# Refining a minibinder against Giardia BUB3

The target is BUB3 from the parasite Giardia intestinalis, represented by a sequence that may cover only part of the protein. The site consists mostly of beta strands, including one at the very start of the chain, and their neighboring loops. The structures and outcomes here all come from prediction, with no binding measured.

Target sequence: MAVVSGGADGNVLNTSIGKRTTSLMGRHAAPVREVRVLPSNRNIVISGSWDSHVAAWDIRTAASVPSTHEVARVGSPPPLSKIAAGGKVFCMDARGSRALLGLSSRTVQMWDCLPTNDLGSSSLFKQVLVRESPLKH

Starting binder, 72 residues: NKIFYFPFRNPKNTKMAEFMLKQILKIVKNLSSEEQKELFEFLEELIESNKNADFDDDDDNYFYLSIVIIVD

The two are predicted to dock like this:
């Protein structure tokens, strides 16, 4: 059983229950507001942060840490992909292969998270829609 | 495999944390007693490590923790 977490310390962690292991998937420069597992590919974790970025991480390639108290000493692995959303991420949901973002600028964005085994190019993420939201939730 | 999402945002005192932990229990009932204990100990530690120093109800400080539980 695995627990993926993202929180105010900016760390995206993967913890295996039973094995008692914690791994650093990566780090944001500001609080992580949301983490989600991509429904279309459950090896992909998406995180949205107040650092105005959305990142994708491979659950299988995280850096091992001795304990949650020592995460700050571990260098952050690179993400599979990282995009500048243009505002702090306030909420994020993942549906199918797509991510829906609510930003601090009252903007809603949708990104397609391309299912590819070859991630050598720039984008797991392809922007599908940008709209200004009149409602704040 | 089943995936469960838990947003912990500005949780109040231990009463709210206990309620959220009880909801997790219903979802992971197939774990051994030892695994359930390990999970709860880890979640409590994680919640504590992600609080601002000296969290209180005045709310100039807020707490964020987003968790996804993946059950094989």
């Amino acid at each position: 059983m695995a627990v993926v977490s993202g929180g105010a310390d900016g760390n995206v962690l993967n913890t295996s229950i039973g094995k008692r292991t914690t791994s650093l998937m990566g780090r944001h420069a500001a609080p992580v507001r949301e983490v989600r597992v991509l429904p279309s590919n459950r090896n992909i974790v998406i995180s949205g942060s107040w650092d105005s970025h959305v990142a994708a991480w491979d659950i299988r390639t995280a850096a091992s840490v001795p304990s949650t108290h020592e995460v700050a000493r571990v260098g952050s692995p690179p993400p599979l992909s990282k995009i500048a959303a243009g505002g702090k991420v306030f909420c994020m949901d993942a549906r199918g292969s797509r991510a829906l973002l609510g930003l601090s600028s009252r903007t809603v964005q949708m990104w397609d998270c391309l299912p590819t085994n070859d991630l050598g190019s720039s984008s797991l993420f392809k922007q599908v829609l940008v709209r200004e939201s009149p409602l704040k939730h | 495999n089943k995936i469960f999402y838990f947003p912990f945002r500005n949780p109040k005192n231990t009463k709210m944390a206990e309620f959220m932990l009880k909801q997790i229990l219903k979802i992971v009932k197939n774990l051994s007693s030892e695994e359930q204990k390990e999970l709860f100990e880890f979640l409590e530690e994680l919640i504590e490590s992600n609080k601002n120093a000296d969290f209180d109800d005045d709310d100039d400080n807020y707490f964020y923790l987003s968790i996804v539980i993946i059950v094989d």

The binder's second strand pairs with the target's first through backbone hydrogen bonds, while its first strand and second helix add side-chain contacts. Each variant is compared with the parent, the best design so far, and its mutations carry forward only if it replaces that parent.

## p.Tyr62His

Binder Tyr62, in the second strand, only grazes target Trp50. Histidine here is predicted to be harmless, and the parent stays. His62 has no stable target contact, suggesting that the tyrosine's light touch contributes little.

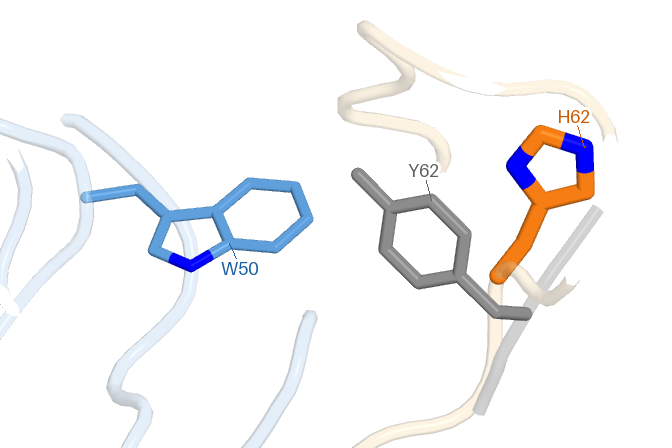
The p.Tyr62His mutation near target Trp50, with the old side chain in gray, the new one in orange and the target in blue. Each close-up shows one of several predicted models, with close polar atoms joined by dashes; the text follows the consensus of the predictions, so the two can differ.

## p.Glu38Asp

From the second helix, binder Glu38 rests against target Ile17 and Arg20, hydrogen bonds to the target backbone at Gly18 and Arg20, and forms a salt bridge with that arginine. Shortening it to aspartate is predicted to be neutral. Asp38 keeps only the salt bridge, while binder Phe42 picks up target Ile17, which may offset the losses.

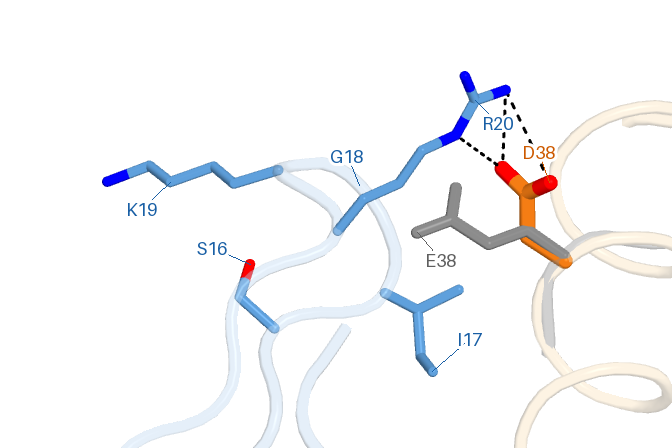
The p.Glu38Asp mutation beside target Ile17, Gly18 and Arg20.

## p.Tyr62Leu + p.Ile69Trp

Both mutations fall in the binder's second strand, where Tyr62 brushes target Trp50 and Ile69 lies against target Met1. The pair is predicted to be severely deleterious. No reliable bound arrangement emerges, so there are no new contacts to read. Tryptophan may be too bulky beside the paired strands, although the leucine could also contribute.

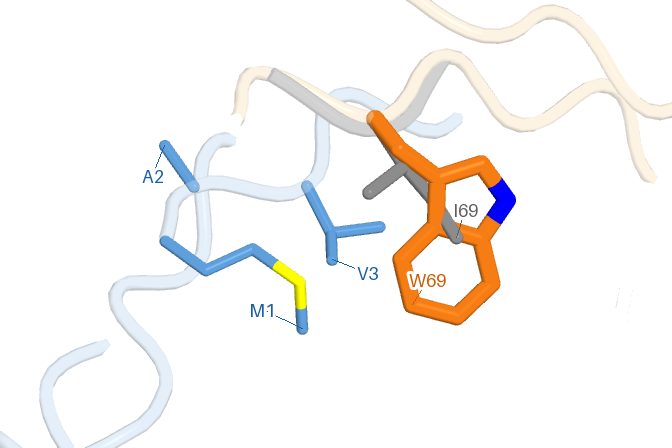
The p.Ile69Trp mutation with target Met1, Ala2 and Val3.

## p.Arg9Ala + p.Glu38Asp

Arg9, in the binder's first strand, sits near the similarly positive target Arg33, and binder Glu38 holds target Ile17, Gly18 and Arg20. Changing both is computed to be neither favorable nor unfavorable. Ala9 makes no lasting contact, and Asp38 again retains just its salt bridge. Since aspartate alone behaves similarly, repulsion between the arginines appears to cost little.

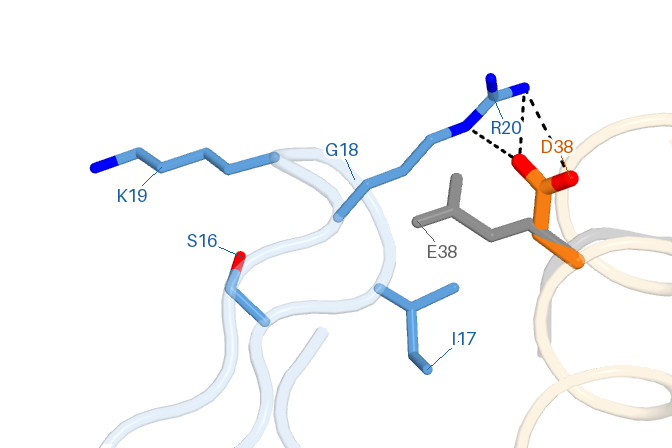
The p.Glu38Asp mutation against the target segment from Ser16 to Arg20.

## p.Glu45Ser + p.Val71Tyr

Glu45, in the binder's second helix, hydrogen bonds to target Thr68 and His69, while Val71, in its second strand, touches target Met1. This variant is about as good a predicted binder as the parent. Ser45 hardly reaches the old partners, and Tyr71 still meets the methionine. Those hydrogen bonds seem dispensable, perhaps because water can replace them.

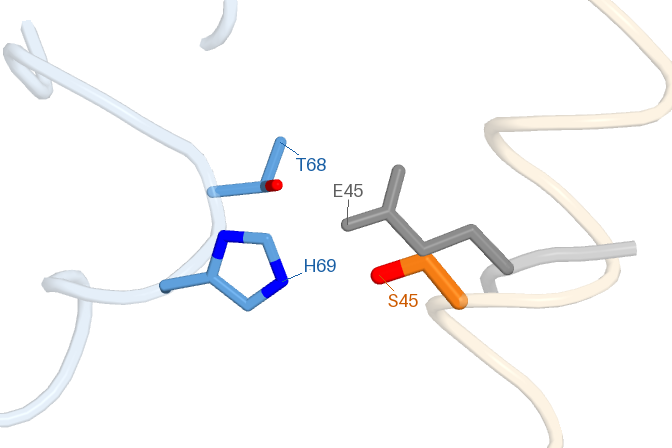
The p.Glu45Ser mutation near target Thr68 and His69.

## p.Arg9Ala + p.Ile69Trp

Alanine replaces binder Arg9, near target Arg33, and tryptophan replaces binder Ile69, which contacts target Met1. Together they are predicted to diminish binding drastically, and the binder cannot be placed with confidence. Ala9 was tolerated earlier, whereas both variants with Trp69 fare badly, making the large ring the likely cause.

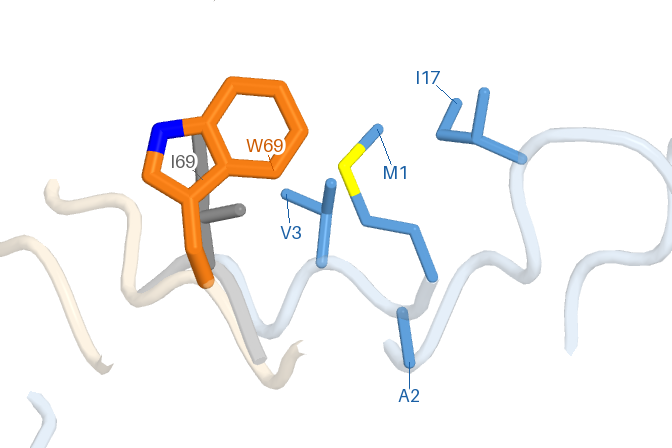
The p.Ile69Trp mutation among target Met1, Ala2, Val3 and Ile17.

## p.Asn1Ser + p.Pro7Asp

Asn1, at the binder's tip, lightly touches target Arg42, and Pro7, in its first strand, has no consistent partner. The combination is predicted to boost binding and becomes the parent.

Ser1 hydrogen bonds to target Arg42, and Asp7 forms a salt bridge with target Arg36. These gains apparently outweigh the aspartate's closeness to target Glu34 and the loss of binder Tyr5's hydrogen bond to that glutamate. Removing proline may also suit the strand, but neither mutation is tested alone.

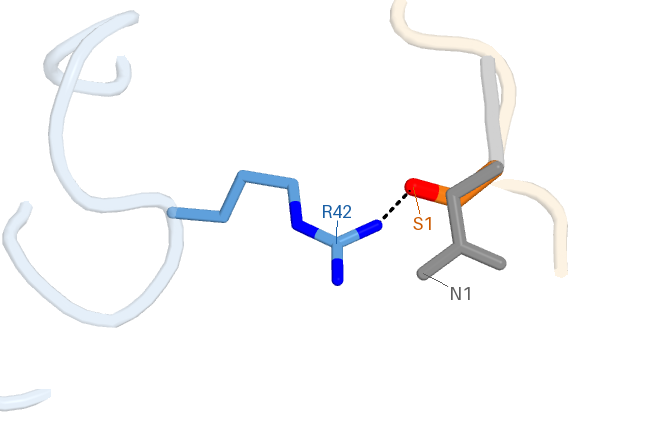
The p.Asn1Ser mutation next to target Arg42.

## p.Asp57Leu

Binder Asp57 lies in a loop and has no regular contact with the target. A leucine there is predicted to be neutral. It finds no partner either, so its hydrophobic surface probably has nothing on the target to bury itself against.

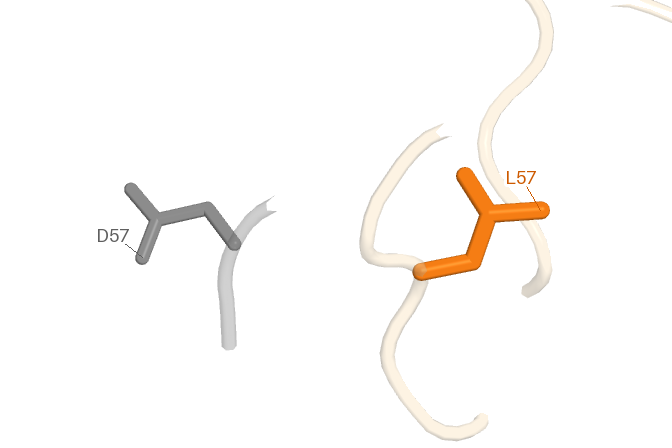
The p.Asp57Leu mutation, with the old binder overlaid on the new pose and no target residue near enough to draw.

## p.Ile3Lys + p.Leu39Gln

Ile3, in the binder's first strand, leans on target Val37, and Leu39, in its second helix, on target Met1 and Ile17. Making both polar is computed to be highly unfavorable, leaving no trustworthy model of the complex. Burying a charge or an amide against hydrophobic residues is generally costly, so either mutation could be responsible.

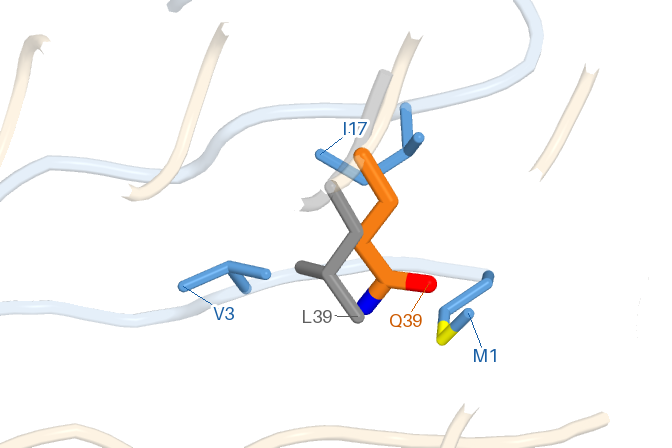
The p.Leu39Gln mutation with target Met1, Val3 and Ile17.

## p.Leu65Tyr + p.Ile70Phe

In the binder's second strand, Leu65 skims target Ser5, Gly6 and Gly7, while Ile70 pairs its backbone with target Ala2. With aromatic residues at both, the variant is a much poorer predicted binder.

Phe70 keeps the pairing and adds packing against target Ala2, Val4, Val37 and Ile59, but Tyr65 makes only slight contact, and binder Glu38 loses part of its hold on the target. The rings may disturb how the helix sits. Extra contacts in one place need not improve the whole.

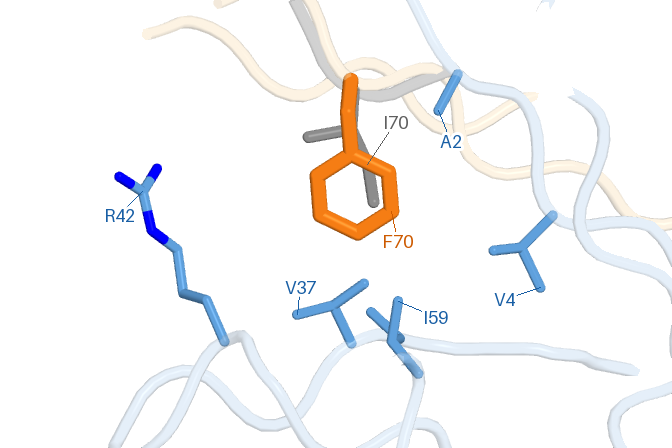
The p.Ile70Phe mutation among target Ala2, Val4, Val37 and Ile59.

## p.Asp57Glu

Glutamate lengthens binder Asp57, the loop residue without a steady partner. The mutation is predicted to be harmless but brings no advantage. Glu57 does reach target Lys88 to form a salt bridge, though such a pairing from a loop may be too exposed or mobile to add much.

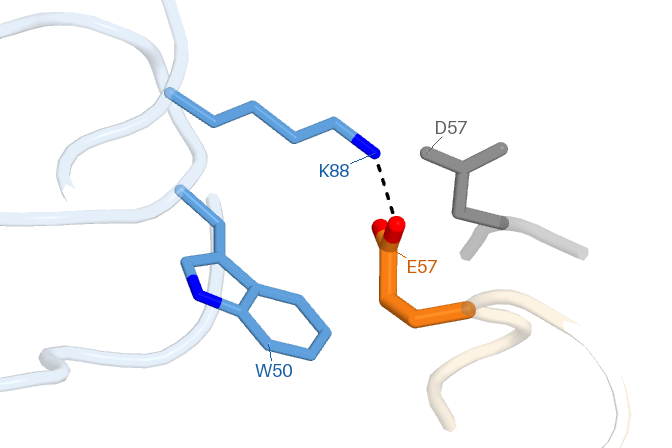
The p.Asp57Glu mutation with target Trp50 and Lys88.

## p.Val68Ile

Binder Val68, in the second strand, shares backbone hydrogen bonding with target Val4 and touches target Val35. Isoleucine is predicted to be beneficial, and this variant takes over as parent.

Ile68 preserves the pairing and fits against target Val4, Val35, Arg36 and Val37, although the binder's ends lose some contact with target Met1 and Arg42. The extra carbon probably fills spare room while keeping the beta-branched shape that strands favor.

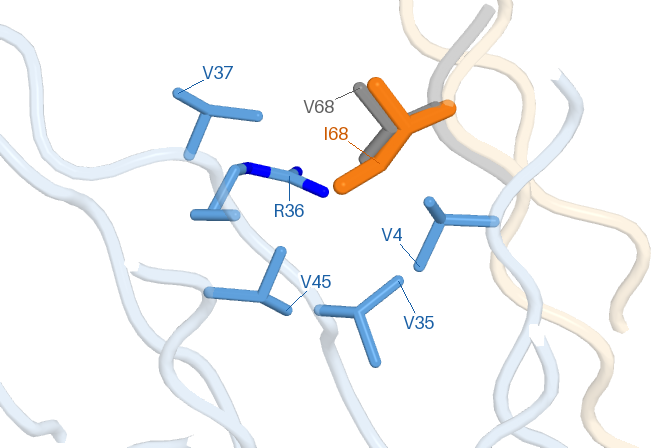
The p.Val68Ile mutation against target Val4, Val35, Arg36 and Val37.

## p.Glu38Leu + p.Tyr64Glu

Binder Glu38 engages target Ile17, Gly18 and Arg20. Tyr64, in the binder's second strand, pairs with the backbone of target Ala8 and lies against target Arg33 and Trp50. Replacing both is predicted to be harmful.

Leu38 still touches target Arg20 but has no salt bridge or hydrogen bonds. Glu64 gains a salt bridge to target Arg33 while giving up the tryptophan. The new charge pair seems insufficient to cover the losses, which cannot be assigned to one position.

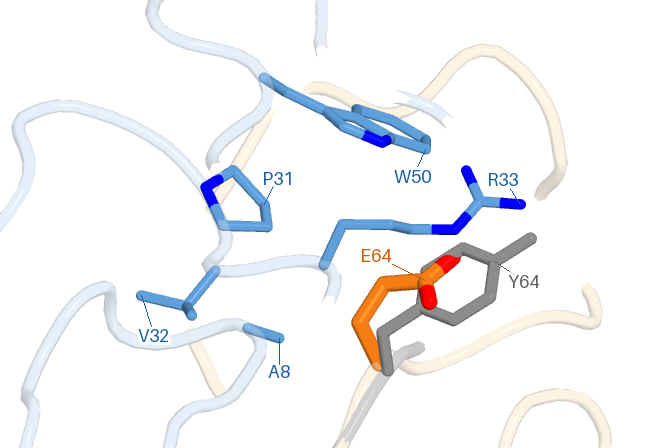
The p.Tyr64Glu mutation near target Ala8, Arg33 and Trp50.

## p.Lys12Arg

Lys12 occupies a binder loop with no persistent target contact. Swapping it for arginine is predicted to be neutral. Arg12 keeps the same charge and is equally unengaged, which likely explains the lack of effect.

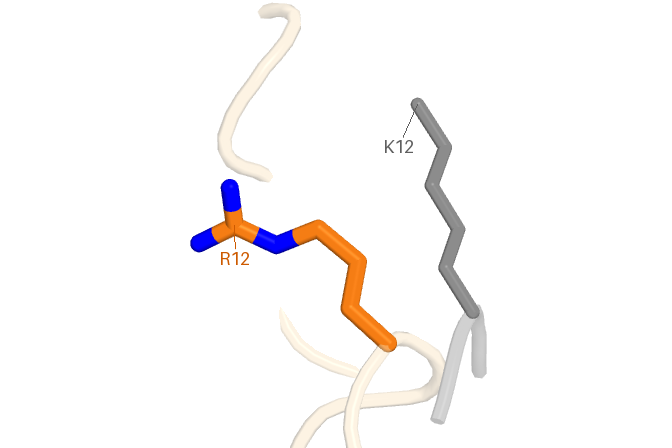
The p.Lys12Arg mutation, with no target residue close enough to show.

## p.Leu65Phe + p.Ile70Phe

Phenylalanine replaces both binder Leu65, which grazes target Ser5 through Gly7, and binder Ile70, the backbone partner of target Ala2. The result is a poorer predicted binder. Phe70 again meets target Ala2, Val4, Val37 and Ile59, while Phe65 scarcely touches the glycines. Added bulk may fit this strand badly, but Phe70 is never separated from a ring at position 65, so either could be at fault.

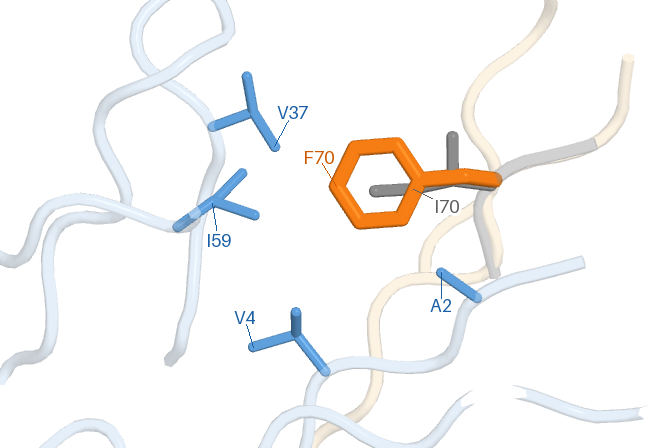
The p.Ile70Phe mutation facing target Ala2, Val4, Val37 and Ile59.

## p.Asp72Ile

The binder's last residue, Asp72, makes only glancing contact with target Met1. Isoleucine in its place is computed to be unfavorable. Ile72 has no stable partner, and the contacts do not explain the decline.

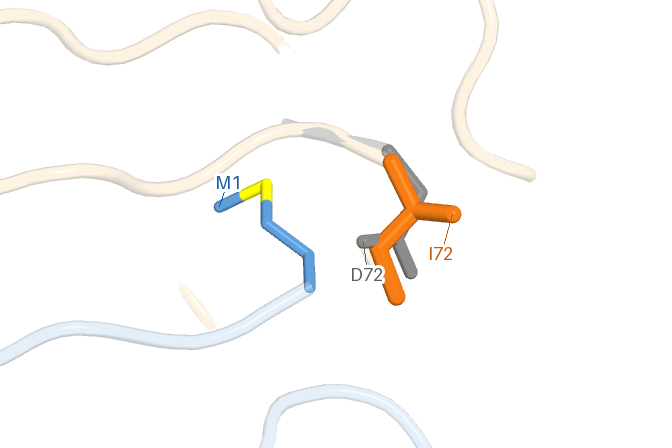
The p.Asp72Ile mutation beside target Met1.

## p.Leu46Val + p.Leu65Lys

Leu46, in the binder's second helix, just reaches target Ser5 and Leu13, and binder Leu65 brushes target Ser5 through Gly7. These mutations are predicted to be very harmful.

Val46 loses touch with the target, and Lys65 settles against target Gly7. Farther away, binder Asp7 loses its salt bridge to target Arg36. The leucines may help hold the binder's helix and strand together, a role that their light target contacts would not reveal.

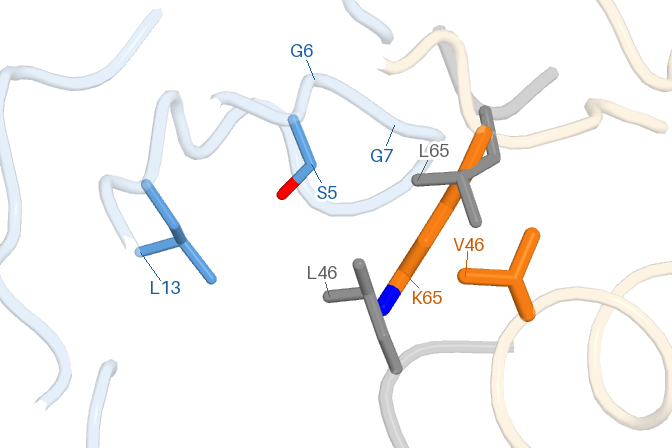
The p.Leu46Val + p.Leu65Lys mutations with target Ser5, Gly6, Gly7 and Leu13.

## p.Thr14Glu + p.Ile27Lys

Neither Thr14, in a binder loop, nor Ile27, in the binder's first helix, contacts the target consistently. Giving both a charge is predicted to be helpful, and the variant becomes the parent.

The new residues also lack steady target contacts. Elsewhere, binder Glu41 gains a salt bridge to target Arg20, and binder Glu35 and Leu46 meet target Ile17 and Ser5, respectively, while binder Leu39 lets go of target Met1 and Ile17. The benefit may come indirectly from a shift of the second helix, and neither mutation can be credited alone.

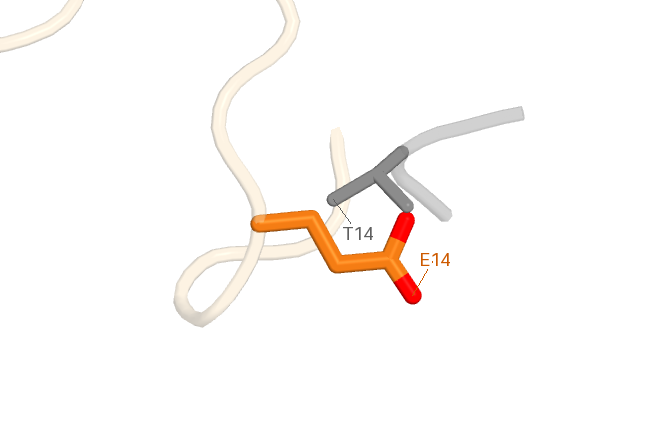
The p.Thr14Glu mutation, with the old binder superimposed on the new pose and no target residue within drawing range.

## The design with p.Asn1Ser + p.Pro7Asp + p.Thr14Glu + p.Ile27Lys + p.Val68Ile

This last parent is the best design overall. It is a far better predicted binder than the starting sequence, with a confidently modelled interface.

Final binder: SKIFYFDFRNPKNEKMAEFMLKQILKKVKNLSSEEQKELFEFLEELIESNKNADFDDDDDNYFYLSIIIIVD

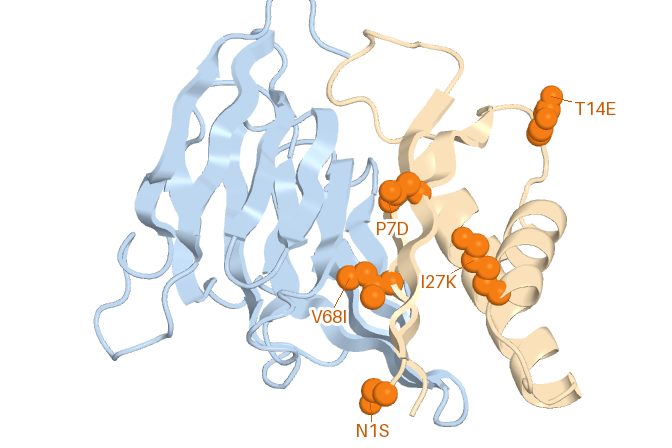
The whole final complex, with the target in pale blue, the binder in pale orange and side chains that differ from the start as orange spheres.

## What this target wants from a binder

The predictions favor strand pairing, with binder positions 64, 66, 68 and 70 bonded to the backbone of target Ala8, Gly6, Val4 and Ala2. Isoleucine at 68 is the clearest side-chain preference, nestling among the target's valines. The best design also keeps an aromatic Tyr64 against target Arg33 and Trp50, and medium-sized aliphatic residues at binder positions 65, 69 and 70.

Around that strand, the favored design mixes acidic and hydrophobic side chains. Binder Asp7 pairs with target Arg36, and binder Glu38 and Glu41 with target Arg20, with aspartate also tolerated at 38. Binder Ile3 covers target Val37, and binder Phe42 covers target Val3, Thr15 and Thr68.

The predictions argue against tryptophan at binder position 69 and isoleucine at 72. They also disfavor several binder combinations whose individual effects remain unresolved: rings at 65 and 70, polar residues at 3 and 39, valine at 46 with lysine at 65, and leucine at 38 with glutamate at 64.